User: The target is an ATP-binding protein from Chloroflexota.

Target sequence: MPGNLRGQLEEARRRREVEQREFERQQAALHNGDIARGVHQRILIVGPCASGKSALVEALRQQGYNAHSAAQEHSHVKTMWLMNKPSHLIYLEVGIEAIKRRRNISWGAEYLQEENLRLAHARVHADCIINTDNLTPEQVVARALTFLHEAGLRE

Starting nanobody, numbered sequentially like the target: QVQLQESGGGLVQAGGSLRLSCTVSGRTFGIHKMGWFRQAAGKGREFVAAMRWETGGTYHTDSVKGRFTISKDSAKNTMYLQMNSLKPEDTAVYYCAHLTRTSSGNTNRRKYNWGQGTQVTVSS

Folding the sequences together gives this model.
Amino acid sequence: MPGNLRGQLEEARRRREVEQREFERQQAALHNGDIARGVHQRILIVGPCASGKSALVEALRQQGYNAHSAAQEHSHVKTMWLMNKPSHLIYLEVGIEAIKRRRNISWGAEYLQEENLRLAHARVHADCIINTDNLTPEQVVARALTFLHEAGLRE
Amino acid sequence: QVQLQESGGGLVQAGGSLRLSCTVSGRTFGIHKMGWFRQAAGKGREFVAAMRWETGGTYHTDSVKGRFTISKDSAKNTMYLQMNSLKPEDTAVYYCAHLTRTSSGNTNRRKYNWGQGTQVTVSS
């Protein structure tokens, strides 16, 4: 059957998805081993591209929080974020006009909509949603810290 | 609207066990996340464990490293904290908490509502 290529491509895709999940599990295990510093609640930050996830993660880590991001906006598995087992989930929201200012892209609305679909499950379950459209990075950090302090997470 | 009643606290020897209960009453549909927190004398309130009600995920702070287990009985609208291998450092008032949503400026967040608390005292 010369048409067996489709089956081979589907098997390759399925294998990559399995490998991605295993990689994510390994990252979570290594991360749990890094929680020797006394702040052990895993804080996960998700949001579309250009929402500022990396900057917030770095700022929270500098203050001693066990903060991470996940590429939920690129995952076809709506519940991928649960594999990180976050005790607290922070969702960074961003509108298309803010993305255009940050990334200088011309077709972002449809792409943002697709990312928002992949993020929908995480958004429903987020413990904190911060709309970043008109906030500086420092203001985003301040909003996240307020939430974390109210949630009983010191520092 | 939602009311929380903790029970199960008390005095216990180091190495012993207790099970705390938190019964939820009132309007209980839409429960999203519940948790256990504690406050030792002279210290701030700290996160101990939480459960996402709908997805079943459970989470705990590292200081209770496999010694505490959070669980639920949905039929009884009751959340539990099984505390094993207790240490004097675990002495605190333990609070059950329910997340409610609040909104402030550019932020929409779930904020904990607290129960009355139950004392756990671990003697050496």
């Amino acid at each position: 059957m010369p048409g067996n290529l489709r089956g081979q491509l589907e098997e390759a895709r399925r294998r990559r998805e399995v490998e991605q999940r295993e990689f994510e599990r390994q990252q979570a295990a290594l991360h749990n081993g890094d929680i020797a510093r006394g702040v052990h609640q895993r804080i996960l930050i998700v949001g579309p591209c250009a929402s500022g996830k990396s900057a917030l993660v770095e700022a929270l880590r500098q203050q001693g929080y066990n903060a991470h991001s996940a590429a939920q906006e690129h995952s076809h598995v709506k519940t991928m974020w649960l594999m990180n087992k976050p005790s607290h989930l922070i969702y960074l929201e961003v509108g298309i006009e803010a993305i255009k200012r940050r990334r200088n892209i011309s077709w972002g609305a449809e792409y943002l909509q697709e990312e928002n679909l992949r993020l929908a499950h995480a958004r429903v379950h987020a413990d904190c949603i911060i709309n970043t459209d008109n906030l500086t990075p420092e203001q985003v950090v301040a909003r996240a810290l307020t939430f974390l302090h109210e949630a009983g997470l010191r520092e | 609207q939602v009311q929380l009643q903790e029970s199960g606290g008390g005095l216990v020897q180091a190495g012993g066990s207790l099970r705390l209960s938190c019964t939820v009453s009132g309007r209980t549909f839409g429960i999203h996340k519940m948790g256990w927190f504690r406050q030792a004398a002279g210290k701030g309130r700290e996160f101990v464990a939480a459960m996402r009600w709908e997805t079943g995920g459970t989470y705990h702070t590292d200081s209770v490293k496999g010694r505490f287990t959070i669980s639920k009985d949905s039929a009884k609208n009751t959340m539990y904290l099984q505390m094993n291998s207790l240490k004097p450092e675990d002495t605190a008032v333990y609070y059950c908490a329910h997340l409610t949503r609040t909104s402030s400026g550019n932020t929409n967040r779930r904020k904990y509502n607290w129960g009355q608390g139950t004392q756990v005292t671990v003697s050496s």

Advisor: The structures and the effect of every substitution come from computational predictions, not from measurements.

User: What do G57L and Y59W do together in the binder's CDR2?

Advisor: Predicted binding is stronger, and this variant becomes the current lead. Gly57 has no steady contact, whereas Leu57 lies against the target's Leu82, Lys85 and Pro86. Trp59 keeps the tyrosine's contact with target Ser87 but loses Pro86. The pose shifts, costing binder His32 its hydrogen bond to the backbone of target His125. Covering a largely nonpolar patch with leucine plausibly helps, though the paired substitutions share the credit.

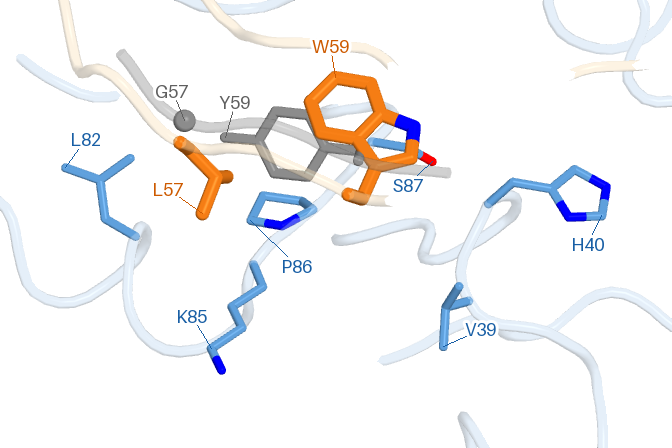
G57L and Y59W near target Leu82, Lys85, Pro86 and Ser87, with old side chains gray, new ones orange and target residues blue. In every panel, a dashed line is a polar contact in that particular model; a bond that most other predictions lack is treated as absent in the text.

User: What about L57G with N108T in CDR3?

Advisor: The predicted loss is large, with no reliable pose. Glycine removes the side chain covering target Leu82, Lys85 and Pro86, while binder Asn108 only grazes target Cys128 and Ile129 in the lead. The starting design docks with Gly57, so losing leucine may not be the whole explanation.

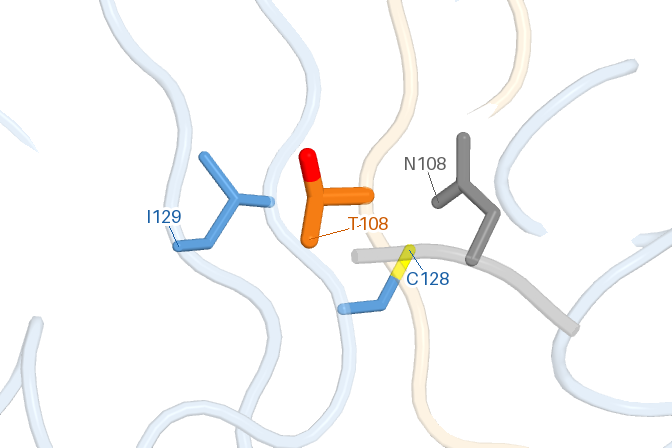
N108T beside target Cys128 and Ile129.

User: And T55I with R110P?

Advisor: The modelled interaction is essentially unchanged, so the lead stays. In CDR2, Ile55 keeps the threonine's contact with target Leu82 and adds Trp81. In CDR3, Pro110 meets target Phe147, whereas the arginine only brushes Ala126 and Asp127. The pose shifts and binder Leu57 leaves target Pro86, so gains and losses may cancel.

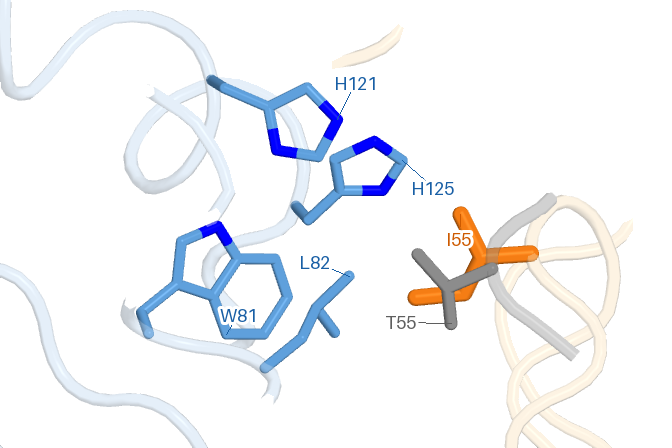
T55I with target Trp81, Leu82, His121 and His125.

User: How do R52L and L57I fare in CDR2?

Advisor: They are predicted to destabilize the complex severely, and no dependable pose emerges. In the lead, binder Arg52 rests on target Trp81, hydrogen-bonds to the backbone of Pro86, Ser87 and His125, and forms a salt bridge with Asp127. Leucine can supply neither the charge nor those hydrogen bonds. That seems a likelier cause than exchanging Leu57 for its isomer.

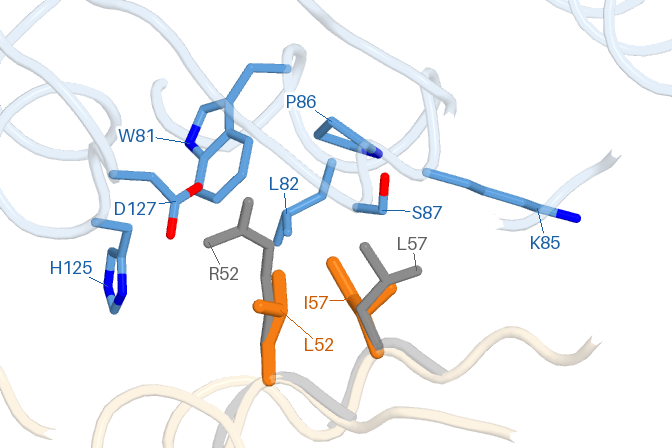
R52L and L57I overlaid on the lead's pose, near target Trp81, Leu82, Pro86, His125 and Asp127.

User: Suppose the substitutions are R52T and R110L.

Advisor: That pair is computed to be strongly unfavorable and cannot be placed with confidence. Threonine can hydrogen-bond, but it is uncharged and probably too short to span target Pro86, His125 and Asp127 as binder Arg52 does. Binder Arg110 makes only glancing contact in this lead, which points toward position 52.

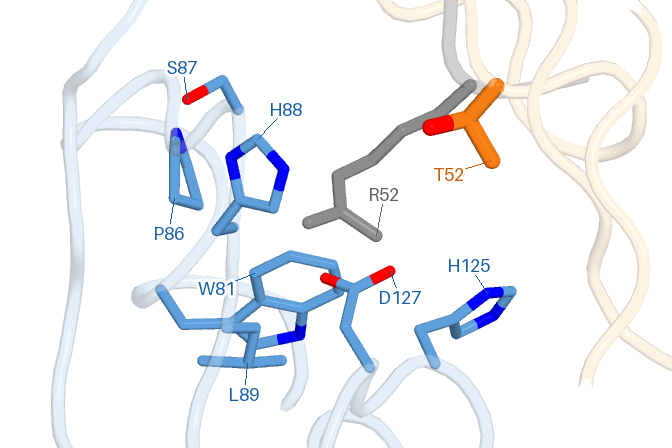
R52T overlaid on the lead's pose, near target Trp81, Pro86, Ser87, His125 and Asp127.

User: What if R52L is paired with H32R in CDR1?

Advisor: Predicted binding is again far weaker, without a trustworthy pose. In the lead, binder His32 touches target His125 and hydrogen-bonds to Asp127. An arginine there might in principle pair with that aspartate, but it does not make up for removing binder Arg52.

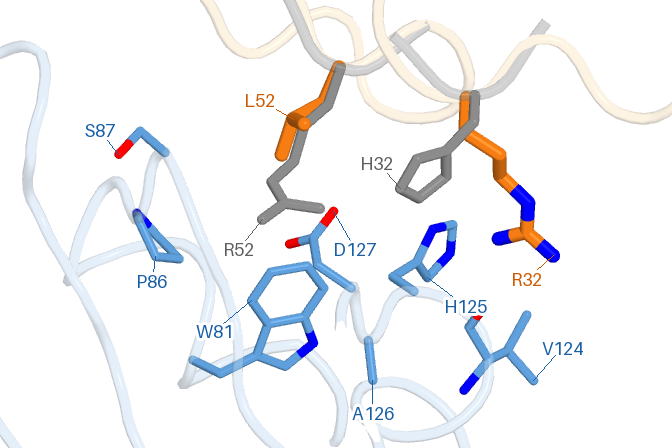
H32R and R52L overlaid on the lead's pose, near target Trp81, His125 and Asp127.

User: How about R52D with N108S?

Advisor: This is another large predicted loss, with the binder's placement uncertain. Asp52 would put a negative charge near target Asp127, replacing attraction with likely repulsion, while the replaced binder Asn108 has little contact to lose. Every replacement of Arg52 comes with a second substitution, but the shared outcome suggests that this arginine anchors the interface.

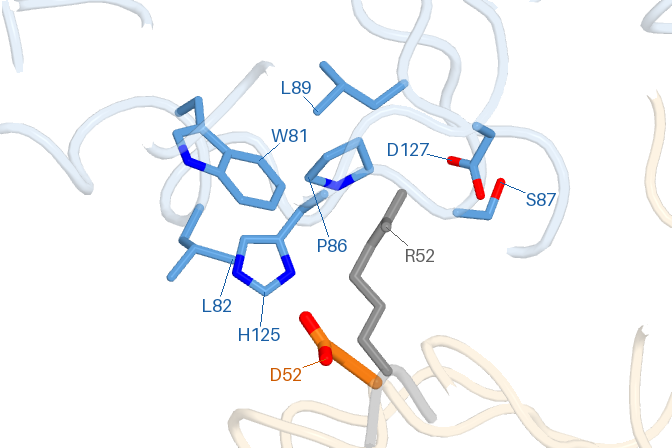
R52D overlaid on the lead's pose, near target Trp81, Pro86, His125 and Asp127.

User: What happens with L57I and N108V?

Advisor: Predicted binding stays about level, and the lead is kept. Ile57 holds target Lys85 and Pro86 but lets go of Leu82, and Val108 skims target Glu150 instead of Cys128 and Ile129. In the shifted pose, binder Ala50 and Tyr112 reach target Leu153, while binder His32 and Arg52 stop packing against target His125 and Trp81, respectively. Isoleucine appears tolerable at 57, which further implicates R52L in their earlier pairing.

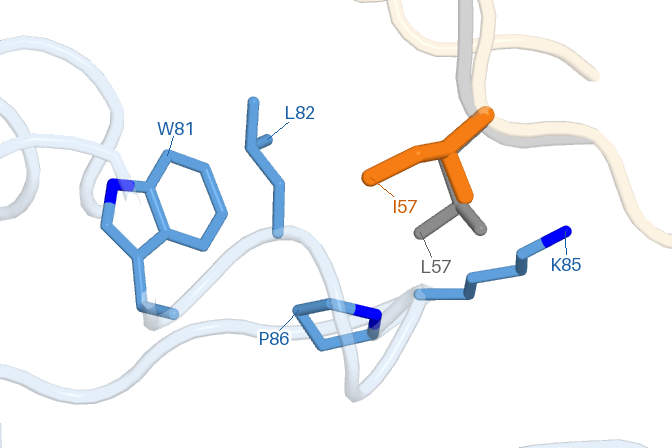
L57I near target Trp81, Leu82, Lys85 and Pro86, with the old binder overlaid on the new pose.

User: And L57F with T107V in CDR3?

Advisor: The modelled interaction gets weaker. Phe57 touches only target Leu82, giving up Lys85 and Pro86, and Val107 trades the threonine's faint contact with target Ile129 for one with Ala126. The pose shifts, and binder Arg52 loses its hydrogen bond to target Ser87. A rigid ring may fit this patch less well than a branched aliphatic chain.

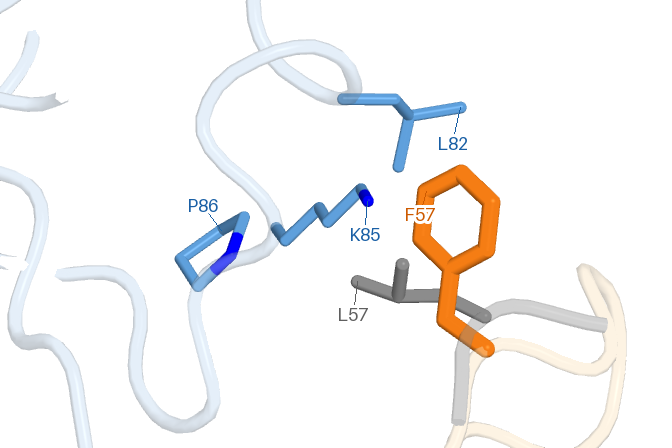
L57F with target Leu82, Lys85 and Pro86.

User: What do E54R and W59F do in CDR2?

Advisor: They are computed to be unfavorable. Binder Glu54 sits against target His125, whereas Arg54 merely grazes Val124. Phe59 keeps target Ser87 and adds Lys85, but the pose shifts and binder Leu57 loses target Pro86. Either the charge reversal or the smaller ring could be responsible.

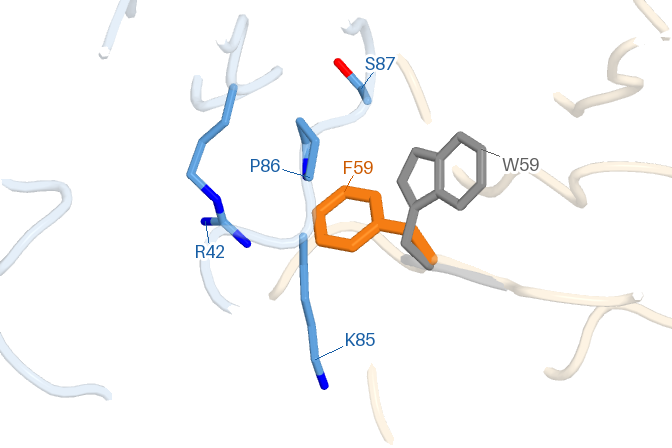
W59F near target Arg42, Lys85, Pro86 and Ser87, with the old binder overlaid on the new pose.

User: What about I31T in CDR1 with N106D in CDR3?

Advisor: The predicted gain is large, making this the current lead. Ile31 has no steady contact, but Thr31 nestles against target Val124 and His125 and hydrogen-bonds to the Val124 backbone. Asn106 only brushes target Ile129, whereas Asp106 forms a salt bridge with Arg143, touches Leu135 and pairs backbone to backbone with Asn131.

As the pose shifts, binder Arg110 gains hydrogen bonds to the backbone of target His125 and Asp127, though binder His32 loses its hold on both. The new charge pair may help seat CDR3 along the target's strand, but neither substitution is isolated.

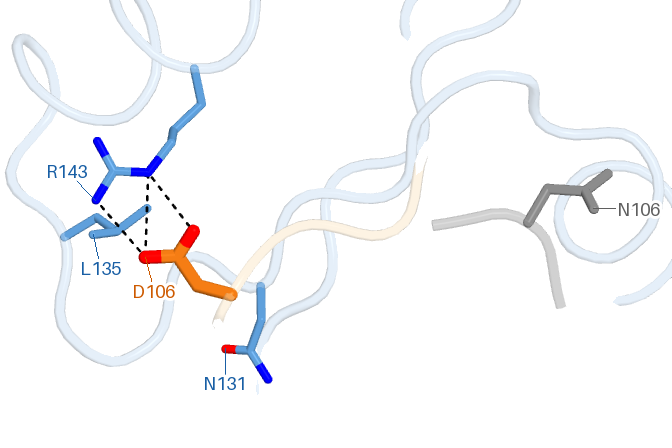
N106D with target Asn131, Leu135 and Arg143, with the old binder overlaid on the new pose.

User: How do W59Y and R110L fare on that lead?

Advisor: Predicted binding is much weaker. Leu110 keeps the backbone pairing with target Asp127, but lacks the arginine's salt bridge to it and its hydrogen bond to His125. Tyr59 adds a hydrogen bond to target Ser87, yet in the shifted pose binder Arg52 loses its bonds to target Pro86 and Ser87. Arg110 probably matters more now than when proline replaced it, because in this lead it is closely engaged.

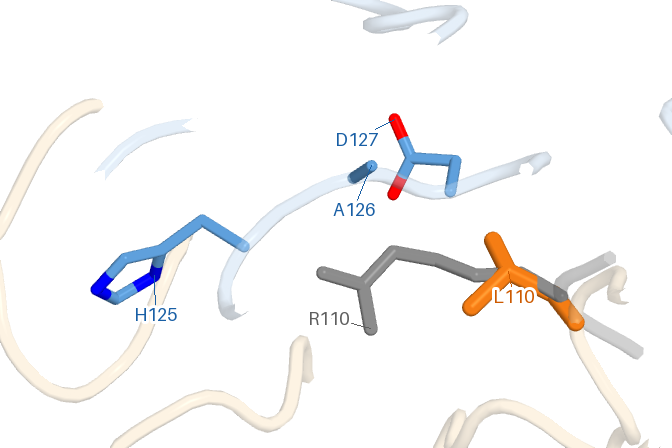
R110L with target His125, Ala126 and Asp127.

User: And N108Q with Y112L, both in CDR3?

Advisor: They are predicted to destabilize the complex greatly. Binder Asn108 pairs its backbone with target Ile129, while Gln108 has no steady contact. Binder Tyr112 rests on target Ala151, but Leu112 ends up against Phe23 and Gln26 in a different pose altogether. The contacts do not show which substitution causes the move.

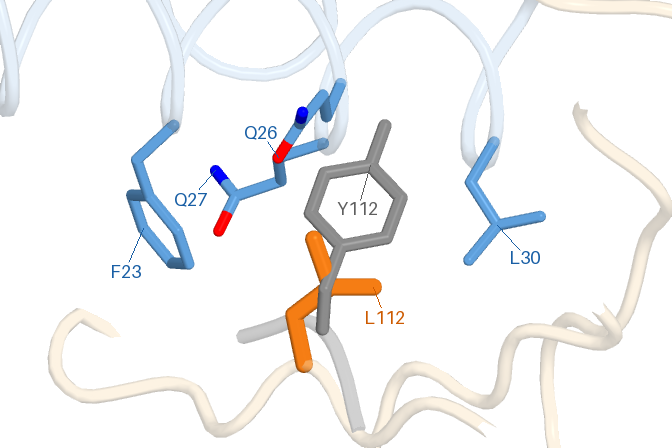
Y112L near target Phe23, Gln26, Gln27 and Leu30, with the old binder overlaid on the new pose.

User: What is the effect of T31S and W59Q?

Advisor: The result is a predicted loss. Ser31 keeps the threonine's contacts with target Val124 and His125, and Gln59 still touches target Ser87. However, the pose shifts and binder Arg52 loses its hydrogen bonds to target Pro86 and Ser87. That also happens in the Tyr59 variant, so tryptophan's bulk may help position CDR2.

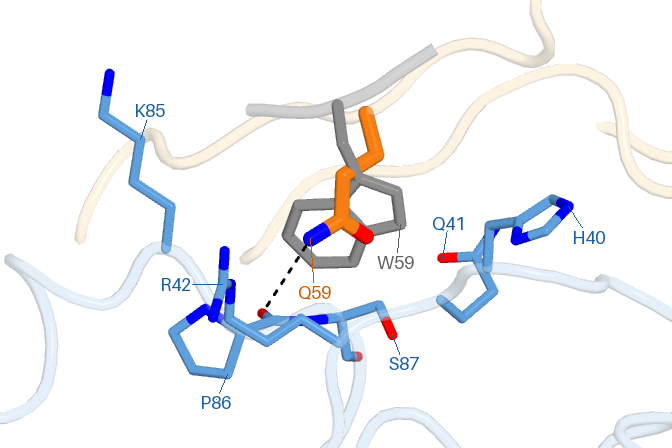
W59Q near target Lys85, Pro86 and Ser87.

User: What about R101N and R109Q in CDR3?

Advisor: The modelled interaction gets far weaker. Binder Arg101 hydrogen-bonds to the backbone of target Arg123, Val124 and Ala126 and lies against Ile129, while the shorter asparagine scarcely reaches Ala126. Binder Arg109 rests on target Cys128 and Phe147 and forms a salt bridge with Glu150, all of which neutral glutamine only skims. Both arginines seem to offer useful reach and polar contacts, though their shares cannot be separated.

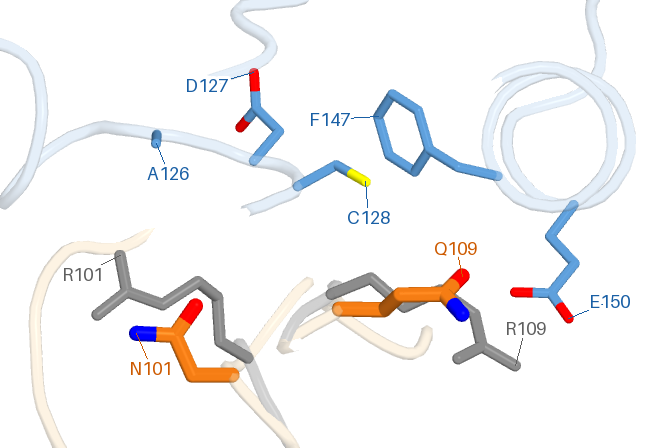
R101N and R109Q near target Ala126, Cys128, Phe147 and Glu150, with the old binder overlaid on the new pose.

User: And S103R with N108V in CDR3?

Advisor: This variant is computed to be favorable and becomes the current lead. Val108 keeps the backbone pairing with target Ile129 and also packs against it. Ser103 has no steady contact, and Arg103 sits near the like-charged target Arg123, which does not explain a gain. The pose shifts, bringing binder Phe47 onto target His40 and taking binder Arg101 off target Val124 and Ile129. Valine suits strands and nonpolar neighbors, so it may help here, although it brought no net gain alongside L57I, when it lay away from Ile129.

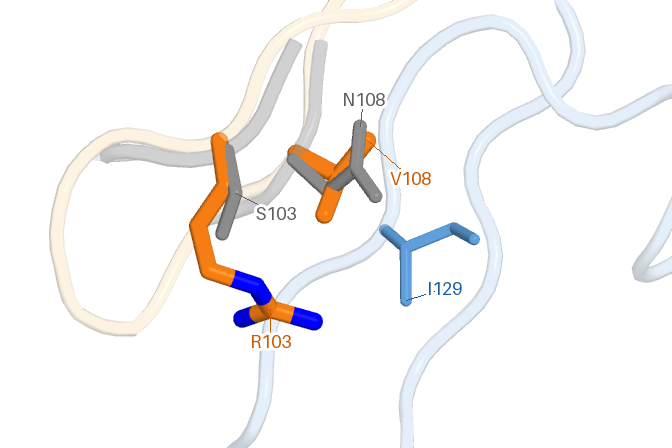
S103R and N108V with target Ile129.

User: Which design is best overall, and what does this target want?

Advisor: The best is that last lead, carrying I31T, G57L, Y59W, S103R, N106D and N108V. Its predicted binding is far stronger than the starting design's, and its modelled interface is confident.

Final sequence: QVQLQESGGGLVQAGGSLRLSCTVSGRTFGTHKMGWFRQAAGKGREFVAAMRWETGLTWHTDSVKGRFTISKDSAKNTMYLQMNSLKPEDTAVYYCAHLTRTRSGDTVRRKYNWGQGTQVTVSS

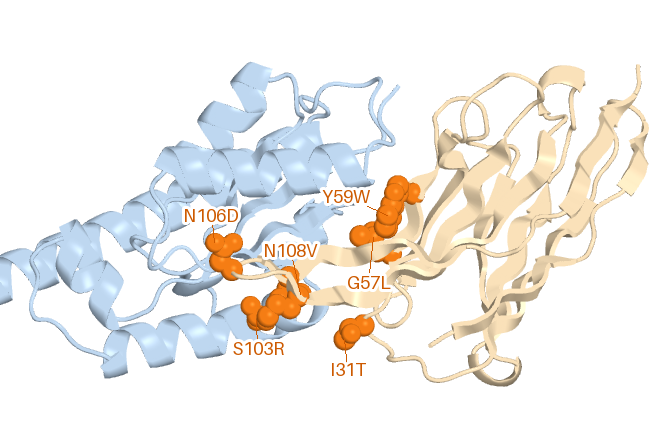
The final complex, with the target pale blue, the binder pale orange and side chains that differ from the start as orange spheres.

The predictions favor positive charge around target Asp127, supplied by binder Lys33, Arg52 and Arg110, with Arg52 also bonding to the nearby target backbone. They favor CDR3 running along the target's strand, with binder Val108 on target Ile129, and salt bridges from binder Asp106 to target Arg143 and binder Arg109 to target Glu150. Binder Arg101 supplies a long hydrogen-bond donor for the backbone of target Arg123 and Ala126.

At the edges, they favor a small hydroxyl-bearing residue at binder position 31 against target Val124 and His125, a branched aliphatic chain at 57 over target Lys85 and Pro86, and tryptophan at 59 beside target Ser87. They disfavor replacing Arg52, stripping charge from the engaged CDR3 arginines, and putting glycine or phenylalanine at 57. Because the substitutions all come in pairs, each preference for a single position remains an inference.